# Nanobody variants at a helix and strand surface of a NIPSNAP family protein

The surface covered by the nanobody combines a helical face with neighbouring strands and loops. It belongs to a NIPSNAP family containing protein from Pseudomonadota.

Target sequence: MLYDVRTYTCRAGTLKKHLSLYAQSGFDIQRHHLGEPLAYLQTETGNVNSYTHIWIYQNAADREQRRATLQRDPKWQDYLMESAQAGYLLSQETRLMVPTSFFKP

Starting nanobody: QVQLQESGGGLVQAGGSLRLSCAASGYSIDTSLIAWYRQAPGKEREFVAAINDYVKTKYADSVKGRFTISRDNAKNTVYLQMNSLKPEDTAVYYCAAFDAPMGKKPNYWGQGTQVTVSS

Folding the sequences together gives this model.
């Protein structure tokens, strides 16, 4: 299993607005193509203007295929356009990770 | 590593034109939404224009009818054609890519390119 760990940082004071926009316009579309996320967490201490979400794939080929179907969905492209216009997001960071042998999440 | 490099800024008189370029490296823009932002001294960065992979476009009201965003996927580049420039358009212009498949940071805060419109 391949874990796609994504941390996004928003402009100060805009995380709630960004998450509301995503929840309304992007989450169902992304979930339809990628499946259920493992986690959706906002940062409680440290950089509180950030959140982390985690997606699970069988392997790199599965991730490539499912992300391609997502990118071809016009509703996803519309969400990305709304997000760009709103301008809340400052950065994103991604890490592709695999489980350790001693712990099955 | 994903990088976006802005170029094409400069000094121009009001009513003039400039074309900005946003060239991507380490990443194909074929499936990306690319947006332009600008930041004037003492102001927050504001949205200017965006184009998605279906060539659907969106513009800020302040630039609609004067600016045109376009993409050339063969050159991995997005352009912002700026016509009928006004002193209010003076800013550093930045481009950004959204929902990149991999990246340690989105490259929407590169060095930018300065546009100065004199009256």
């Amino acid at each position: 299993m391949l874990y796609d760990v994504r941390t996004y940082t928003c402009r100060a004071g805009t995380l709630k607005k960004h998450l509301s926009l995503y929840a309304q316009s992007g989450f169902d579309i992304q979930r339809h193509h990628l499946g259920e996320p493992l986690a959706y967490l906002q940062t409680e201490t440290g950089n509180v203007n950030s959140y982390t979400h985690i997606w699970i794939y069988q392997n790199a080929a599965d991730r490539e295929q499912r992300r391609a179907t997502l990118q071809r969905d016009p509703k996803w492209q519309d969400y990305l356009m709304e997000s760009a216009q709103a301008g809340y997001l400052l950065s994103q960071e991604t890490r592709l990770m695999v489980p350790t042998s001693f712990f099955k999440p | 590593q994903v990088q976006l490099q802005e170029s094409g800024g400069g000094l121009v008189q009001a009513g003039g034109s400039l074309r900005l370029s946003c060239a991507a490296s380490g990443y194909s823009i074929d499936t990306s939404l690319i947006a332009w932002y600008r930041q004037a001294p003492g102001k927050e960065r504001e949205f200017v224009a965006a184009i998605n992979d279906y060539v659907k476009t969106k513009y800020a009201d302040s630039v609609k009818g004067r600016f045109t965003i376009s993409r050339d996927n063969a050159k991995n580049t997005v352009y912002l054609q700026m016509n009928s420039l006004k002193p209010e358009d003076t800013a550093v212009y930045y481009c950004a890519a959204f929902d990149a498949p991999m990246g340690k940071k989105p490259n929407y805060w590169g060095q930018g390119t300065q546009v100065t419109v004199s009256s």

Numbering is sequential along each chain, without an antibody scheme, and residues belong to the binder unless assigned to the target. Initially, CDR1, CDR2 and part of the framework cover the helix bearing target Q77, L80, M81 and A84, while CDR3 reaches from target R67 to the strand bearing target Q92 and T94. All structures and effects on binding are computed rather than measured, and may be mistaken. Each mutant is built on the best design so far and compared with it.

## CDR2 and CDR3 across the helices and strand

The first mutant combines N52T in CDR2 with M102W in CDR3. N52 rests against target Q77 and M81, and M102 against target L96. Predicted affinity stands far below that of the starting design, and both changes are dropped. The mutant has no reliable modelled placement, so its contacts cannot explain the loss.

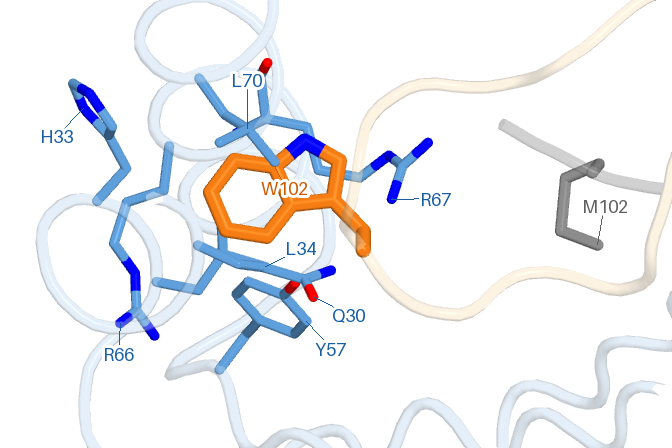
M102W overlaid on the earlier pose near target Y57, R66 and R67, with the old side chain gray, the new one orange and target residues blue. Throughout, dashed lines are the polar contacts of just the one model drawn; the text follows the consensus of the predictions, so the two can differ.

P106G and N107L alter CDR3, where P106 lies against target Q92 and N107 has no lasting contact. The changes seem to help predicted binding greatly, and both are kept. Both new residues form backbone hydrogen bonds with target Q92, and L107 nestles against target L89, S91 and Q92, although D99 loses its salt bridge to target R6. Glycine's flexibility and leucine's nonpolar surface plausibly seat the loop better on the strand.

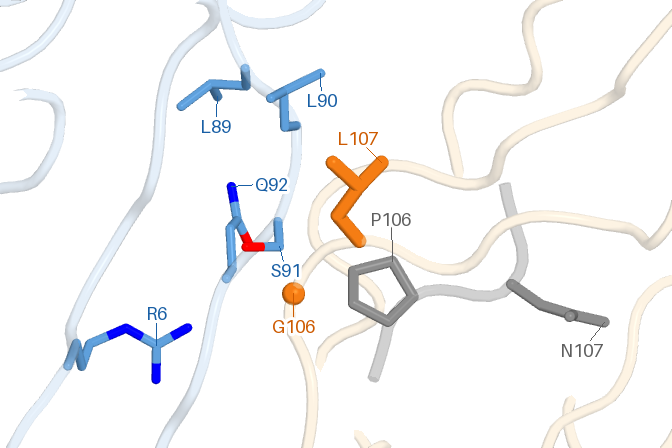
P106G and N107L near target L89, S91 and Q92, with the old binder overlaid on the new pose.

Y54L accompanies P101V. Y54 hydrogen-bonds to the backbone of target R72 and contacts target P74 and Q77, while P101 meets target Q71. The pair leaves predicted binding about unchanged and is not retained. L54 has no persistent partner and V101 only grazes target Q71. The contacts do not explain why these losses are tolerated.

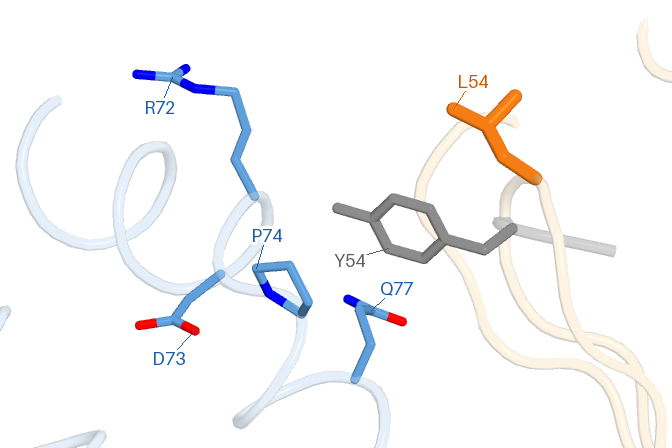
Y54L near target R72, P74 and Q77.

Consider M102R, at a CDR3 methionine that now only brushes target E64. It makes no appreciable difference to predicted binding and is set aside. The arginine finds no steady partner, suggesting that a nearby acid is not enough to secure a salt bridge.

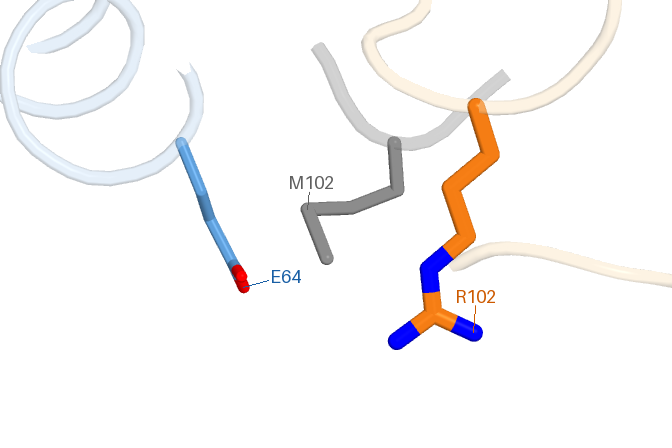
M102R near target E64.

A100V and M102V replace an alanine without stable target contact and the same lightly engaged methionine. This mutant is predicted to bind more strongly, and both changes are kept. Neither valine holds a target contact, so the interface offers no direct explanation. Their branched side chains may restrict the loop's shape.

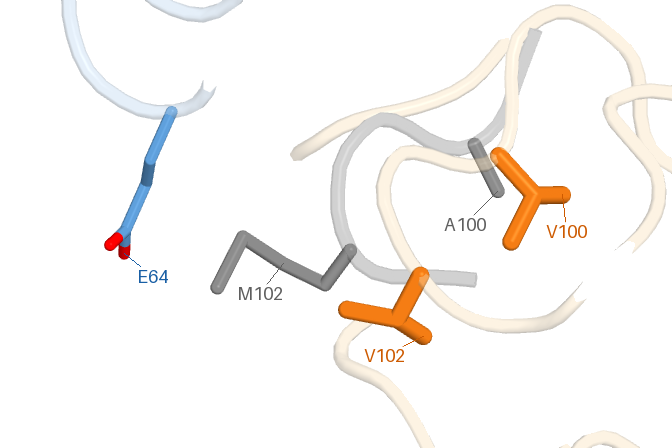
A100V and M102V, with target E64.

D99E and L107W enlarge two CDR3 residues. D99 forms a salt bridge with target R67, hydrogen-bonds to target Q71 and W76, and touches target L80; L107 engages target L89 and Q92. Computed affinity falls below that of the best design so far, and the pair is discarded. E99 adds bonds to target R6 and Y8 but loses target W76, while W107 spreads over target Y8 and L89 through Q92. The larger residues may fit less comfortably despite their added contacts.

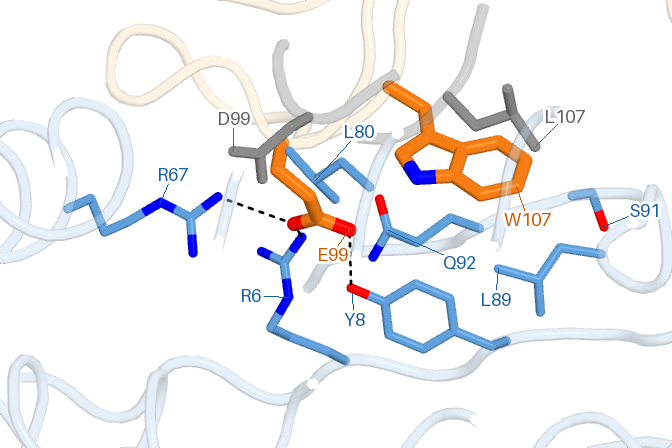
D99E and L107W among target R6, Y8, R67, L89 and Q92.

D53P replaces a CDR2 aspartate lying against target Q77. The change seems to help predicted binding and is carried forward. Proline keeps that contact, while T31 loses a backbone hydrogen bond to target Q71. No new contact explains the gain, which may come from a stiffer loop or the removal of a charge at the interface.

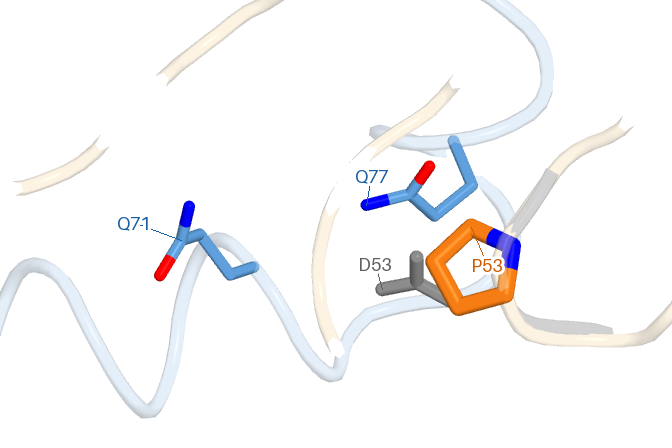
D53P beside target Q71 and Q77.

## The helical face and the strand edge

A50F in CDR2 is paired with L107N. A50 touches target M81, and L107 lies against target L89 and Q92. The pair greatly weakens modelled binding and is dropped. F50 still meets target M81, but N107 loses its hold on the strand. Losing the leucine plausibly matters, as does crowding at position 50, but the effects are not separated.

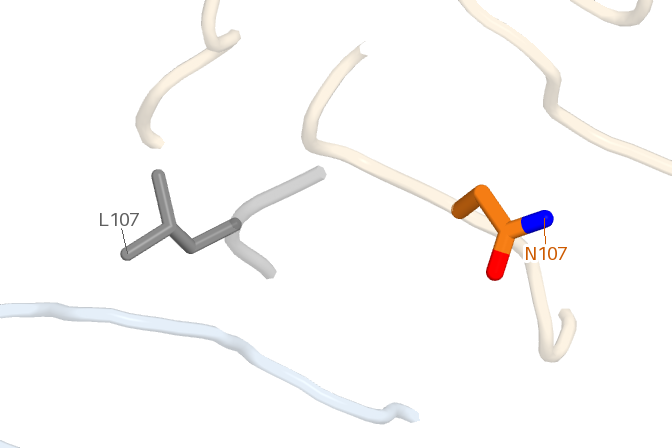
L107N with the old binder overlaid on the new pose and no target residue near enough to draw.

Consider F98Y with K104S in CDR3. F98 contacts target A84, and K104 pairs backbone to backbone with target T94. Predicted binding is essentially the same, and neither change is kept. Both interactions survive, presumably because tyrosine preserves the aromatic ring and the backbone bond does not need lysine.

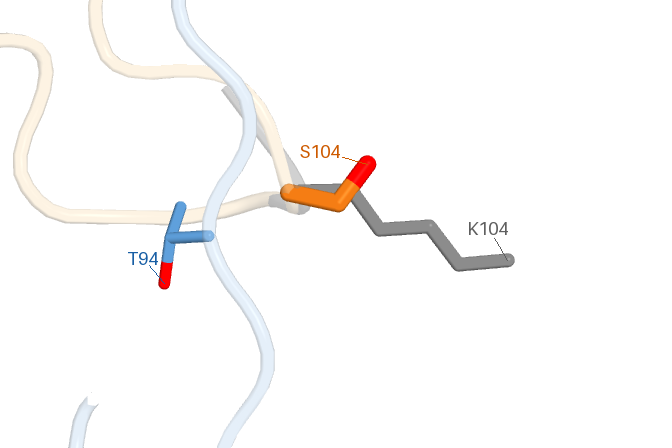
K104S beside target T94.

T31D alters a CDR1 residue that skims target Q71 and Q77, while K104G removes the side chain from the backbone partner of target T94. The mutant is expected to bind about as strongly and is not adopted. D31 gains a salt bridge to target R72 and a backbone hydrogen bond to target Q77, and G104 maintains the pairing. The cost of stripping water from the aspartate may offset its new bonds.

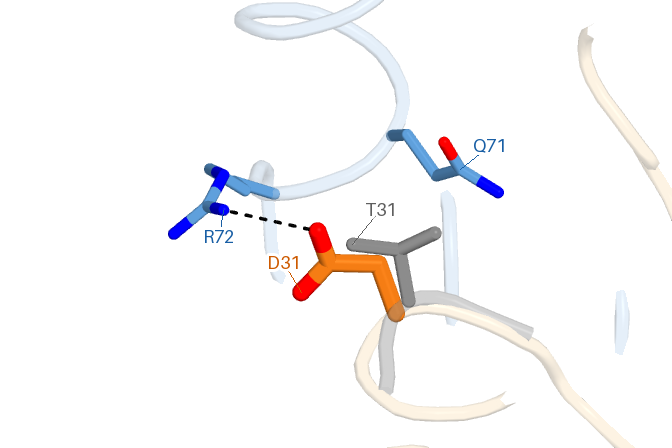
T31D near target Q71 and R72.

A35F in CDR1 and A50I in CDR2 replace alanines that graze target A84 and contact target M81, respectively. Predicted affinity stands far below that of the best design so far, so both alanines stay. The new residues touch the same partners, but F47 loses target A84, L107 loses target L89, and W109 loses its hydrogen bond to the backbone of target L90. Added bulk against the helix may shift the surrounding interface.

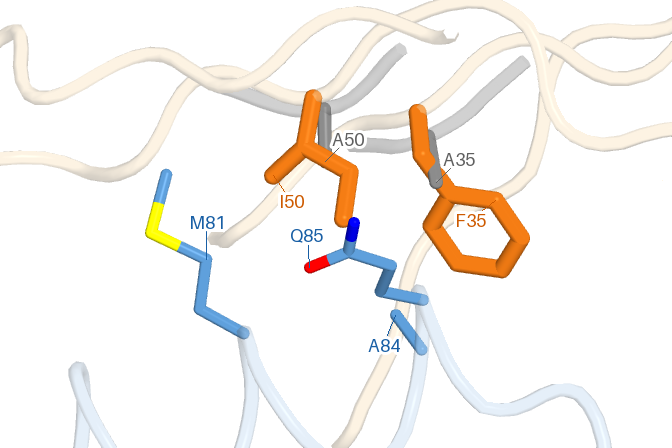
A35F and A50I facing target M81, A84 and Q85.

K105A shortens a CDR3 lysine in marginal contact with target Q92 and T94. The change seems to do nothing to predicted binding and is left out. Alanine is just as loosely engaged, suggesting that the lysine side chain contributes little.

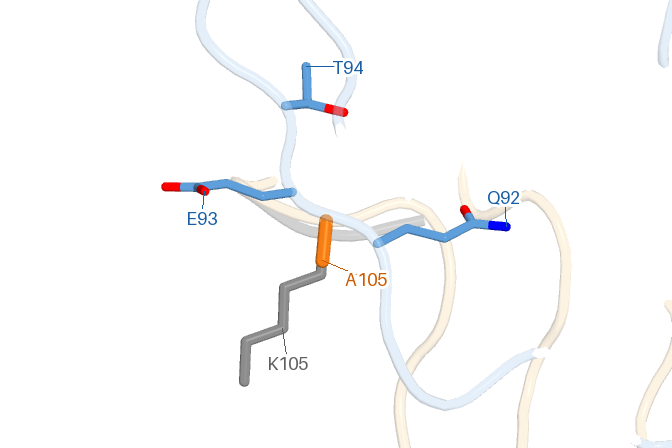
K105A near target Q92, E93 and T94.

K104S is next made alone, at the residue whose backbone bonds to target T94. It leaves computed binding about unchanged and is not kept. Serine preserves the pairing, again consistent with an interaction carried by the main chain.

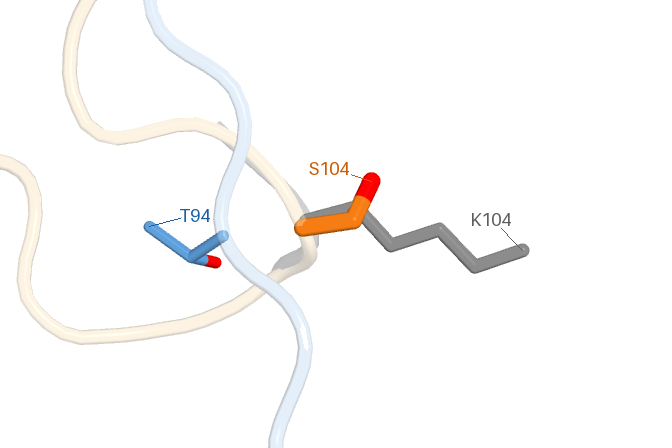
K104S and target T94.

Consider L33R in CDR1 with K56S in CDR2. L33 covers target L80 and M81, and K56 forms a salt bridge with target D78. The pair hurts predicted binding severely and is discarded. R33 hydrogen-bonds to the backbone of target L80 but leaves target M81, and S56 loses the salt bridge. P53 and Y54 also lose contacts. Both a charge on the nonpolar patch and the missing ion pair could contribute.

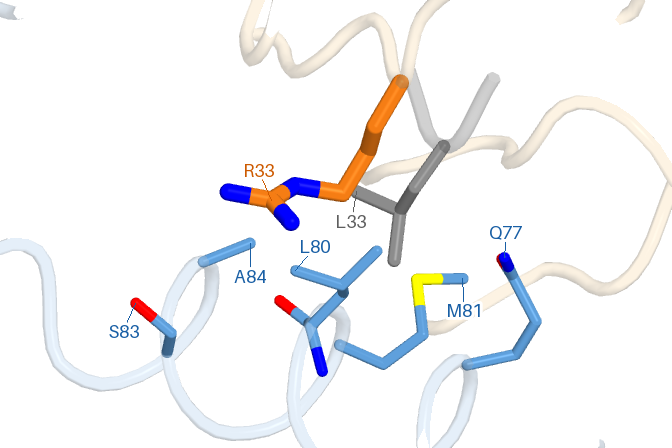
L33R beside target L80, M81 and A84.

G106D adds an acid where glycine only brushes target R6 and Q92. The mutant is predicted to bind about as strongly, and glycine stays. D106 forms a salt bridge with target R6 and hydrogen bonds with target Y8 and Q92, but L107 loses its contacts with target Q92. The gains and losses may cancel.

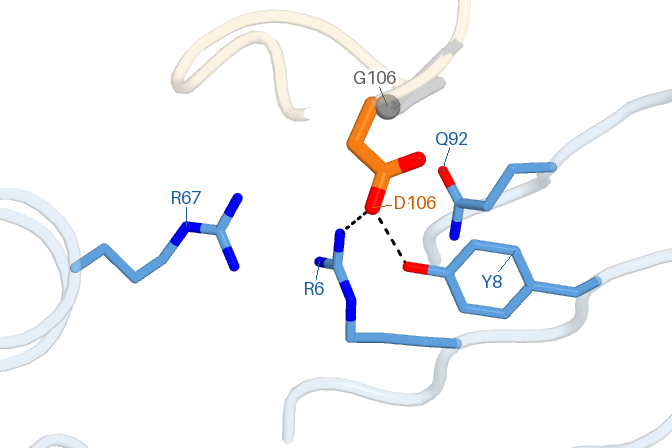
G106D among target R6, Y8, R67 and Q92.

L33D and K104V replace the leucine over target L80 and M81 and the lysine paired with target T94. Modelled affinity stands far below that of the best design so far, and neither change is retained. D33 keeps target L80 but loses target M81, while V104 preserves the backbone bond. Since position 104 tolerates other changes, charge at position 33 is the likelier cause, although valine is not tested alone.

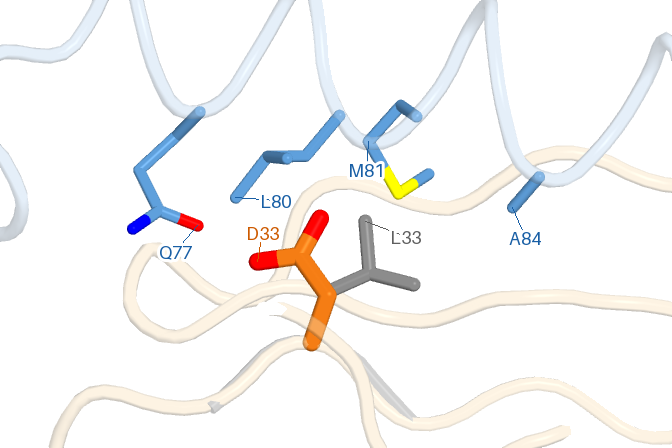
L33D near target Q77, L80 and M81.

D99T comes with L107S. D99 bonds to target R67, Q71 and W76, and L107 sits against target L89 and Q92. The changes seem to hurt predicted binding and are dropped. T99 merely grazes target Q71, S107 has no lasting contact, and K104 loses its pairing with target T94. Removing both the charge and the nonpolar contact probably loosens CDR3.

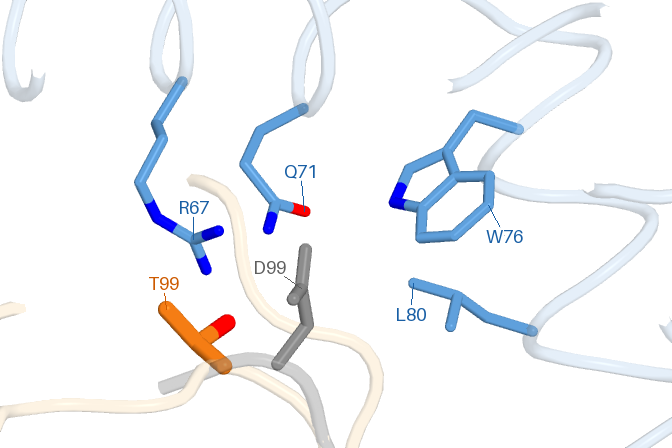
D99T near target R67, Q71, W76 and L80.

## The interface as a whole

The best design overall carries D53P, A100V, M102V, P106G and N107L, and its predicted binding is far stronger than that of the start.

Final nanobody: QVQLQESGGGLVQAGGSLRLSCAASGYSIDTSLIAWYRQAPGKEREFVAAINPYVKTKYADSVKGRFTISRDNAKNTVYLQMNSLKPEDTAVYYCAAFDVPVGKKGLYWGQGTQVTVSS

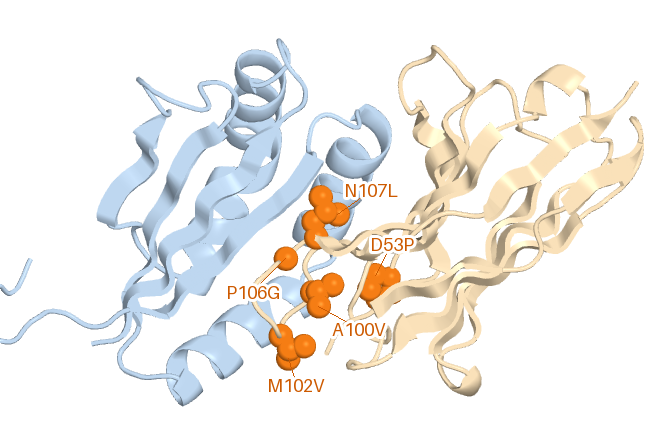
The final complex, with the target pale blue, the binder pale orange and side chains that differ from the start as orange spheres.

On the helical face, the predictions favor leucine at binder position 33 over target L80 and M81, small residues at 35 and 50, lysine at 56 opposite target D78, and proline at 53 beside target Q77. Framework residues Y37 and F47 also meet this face, at target A84. In CDR3 the predictions favor aspartate at 99 for target R67 and W76, valines at 100 and 102, and leucine at 107 against target L89 and Q92, preceded by glycine or aspartate. Apart from proline at 53, these preferences rest mainly on paired changes.

Binder positions 104 and 105 tolerate smaller side chains, and added salt bridges from 31 or 106 bring no predicted gain. The less favored mutants suggest avoiding charge at 33, bulk at 35 and 50, replacement of D99 or L107, and the combination of N52T with M102W.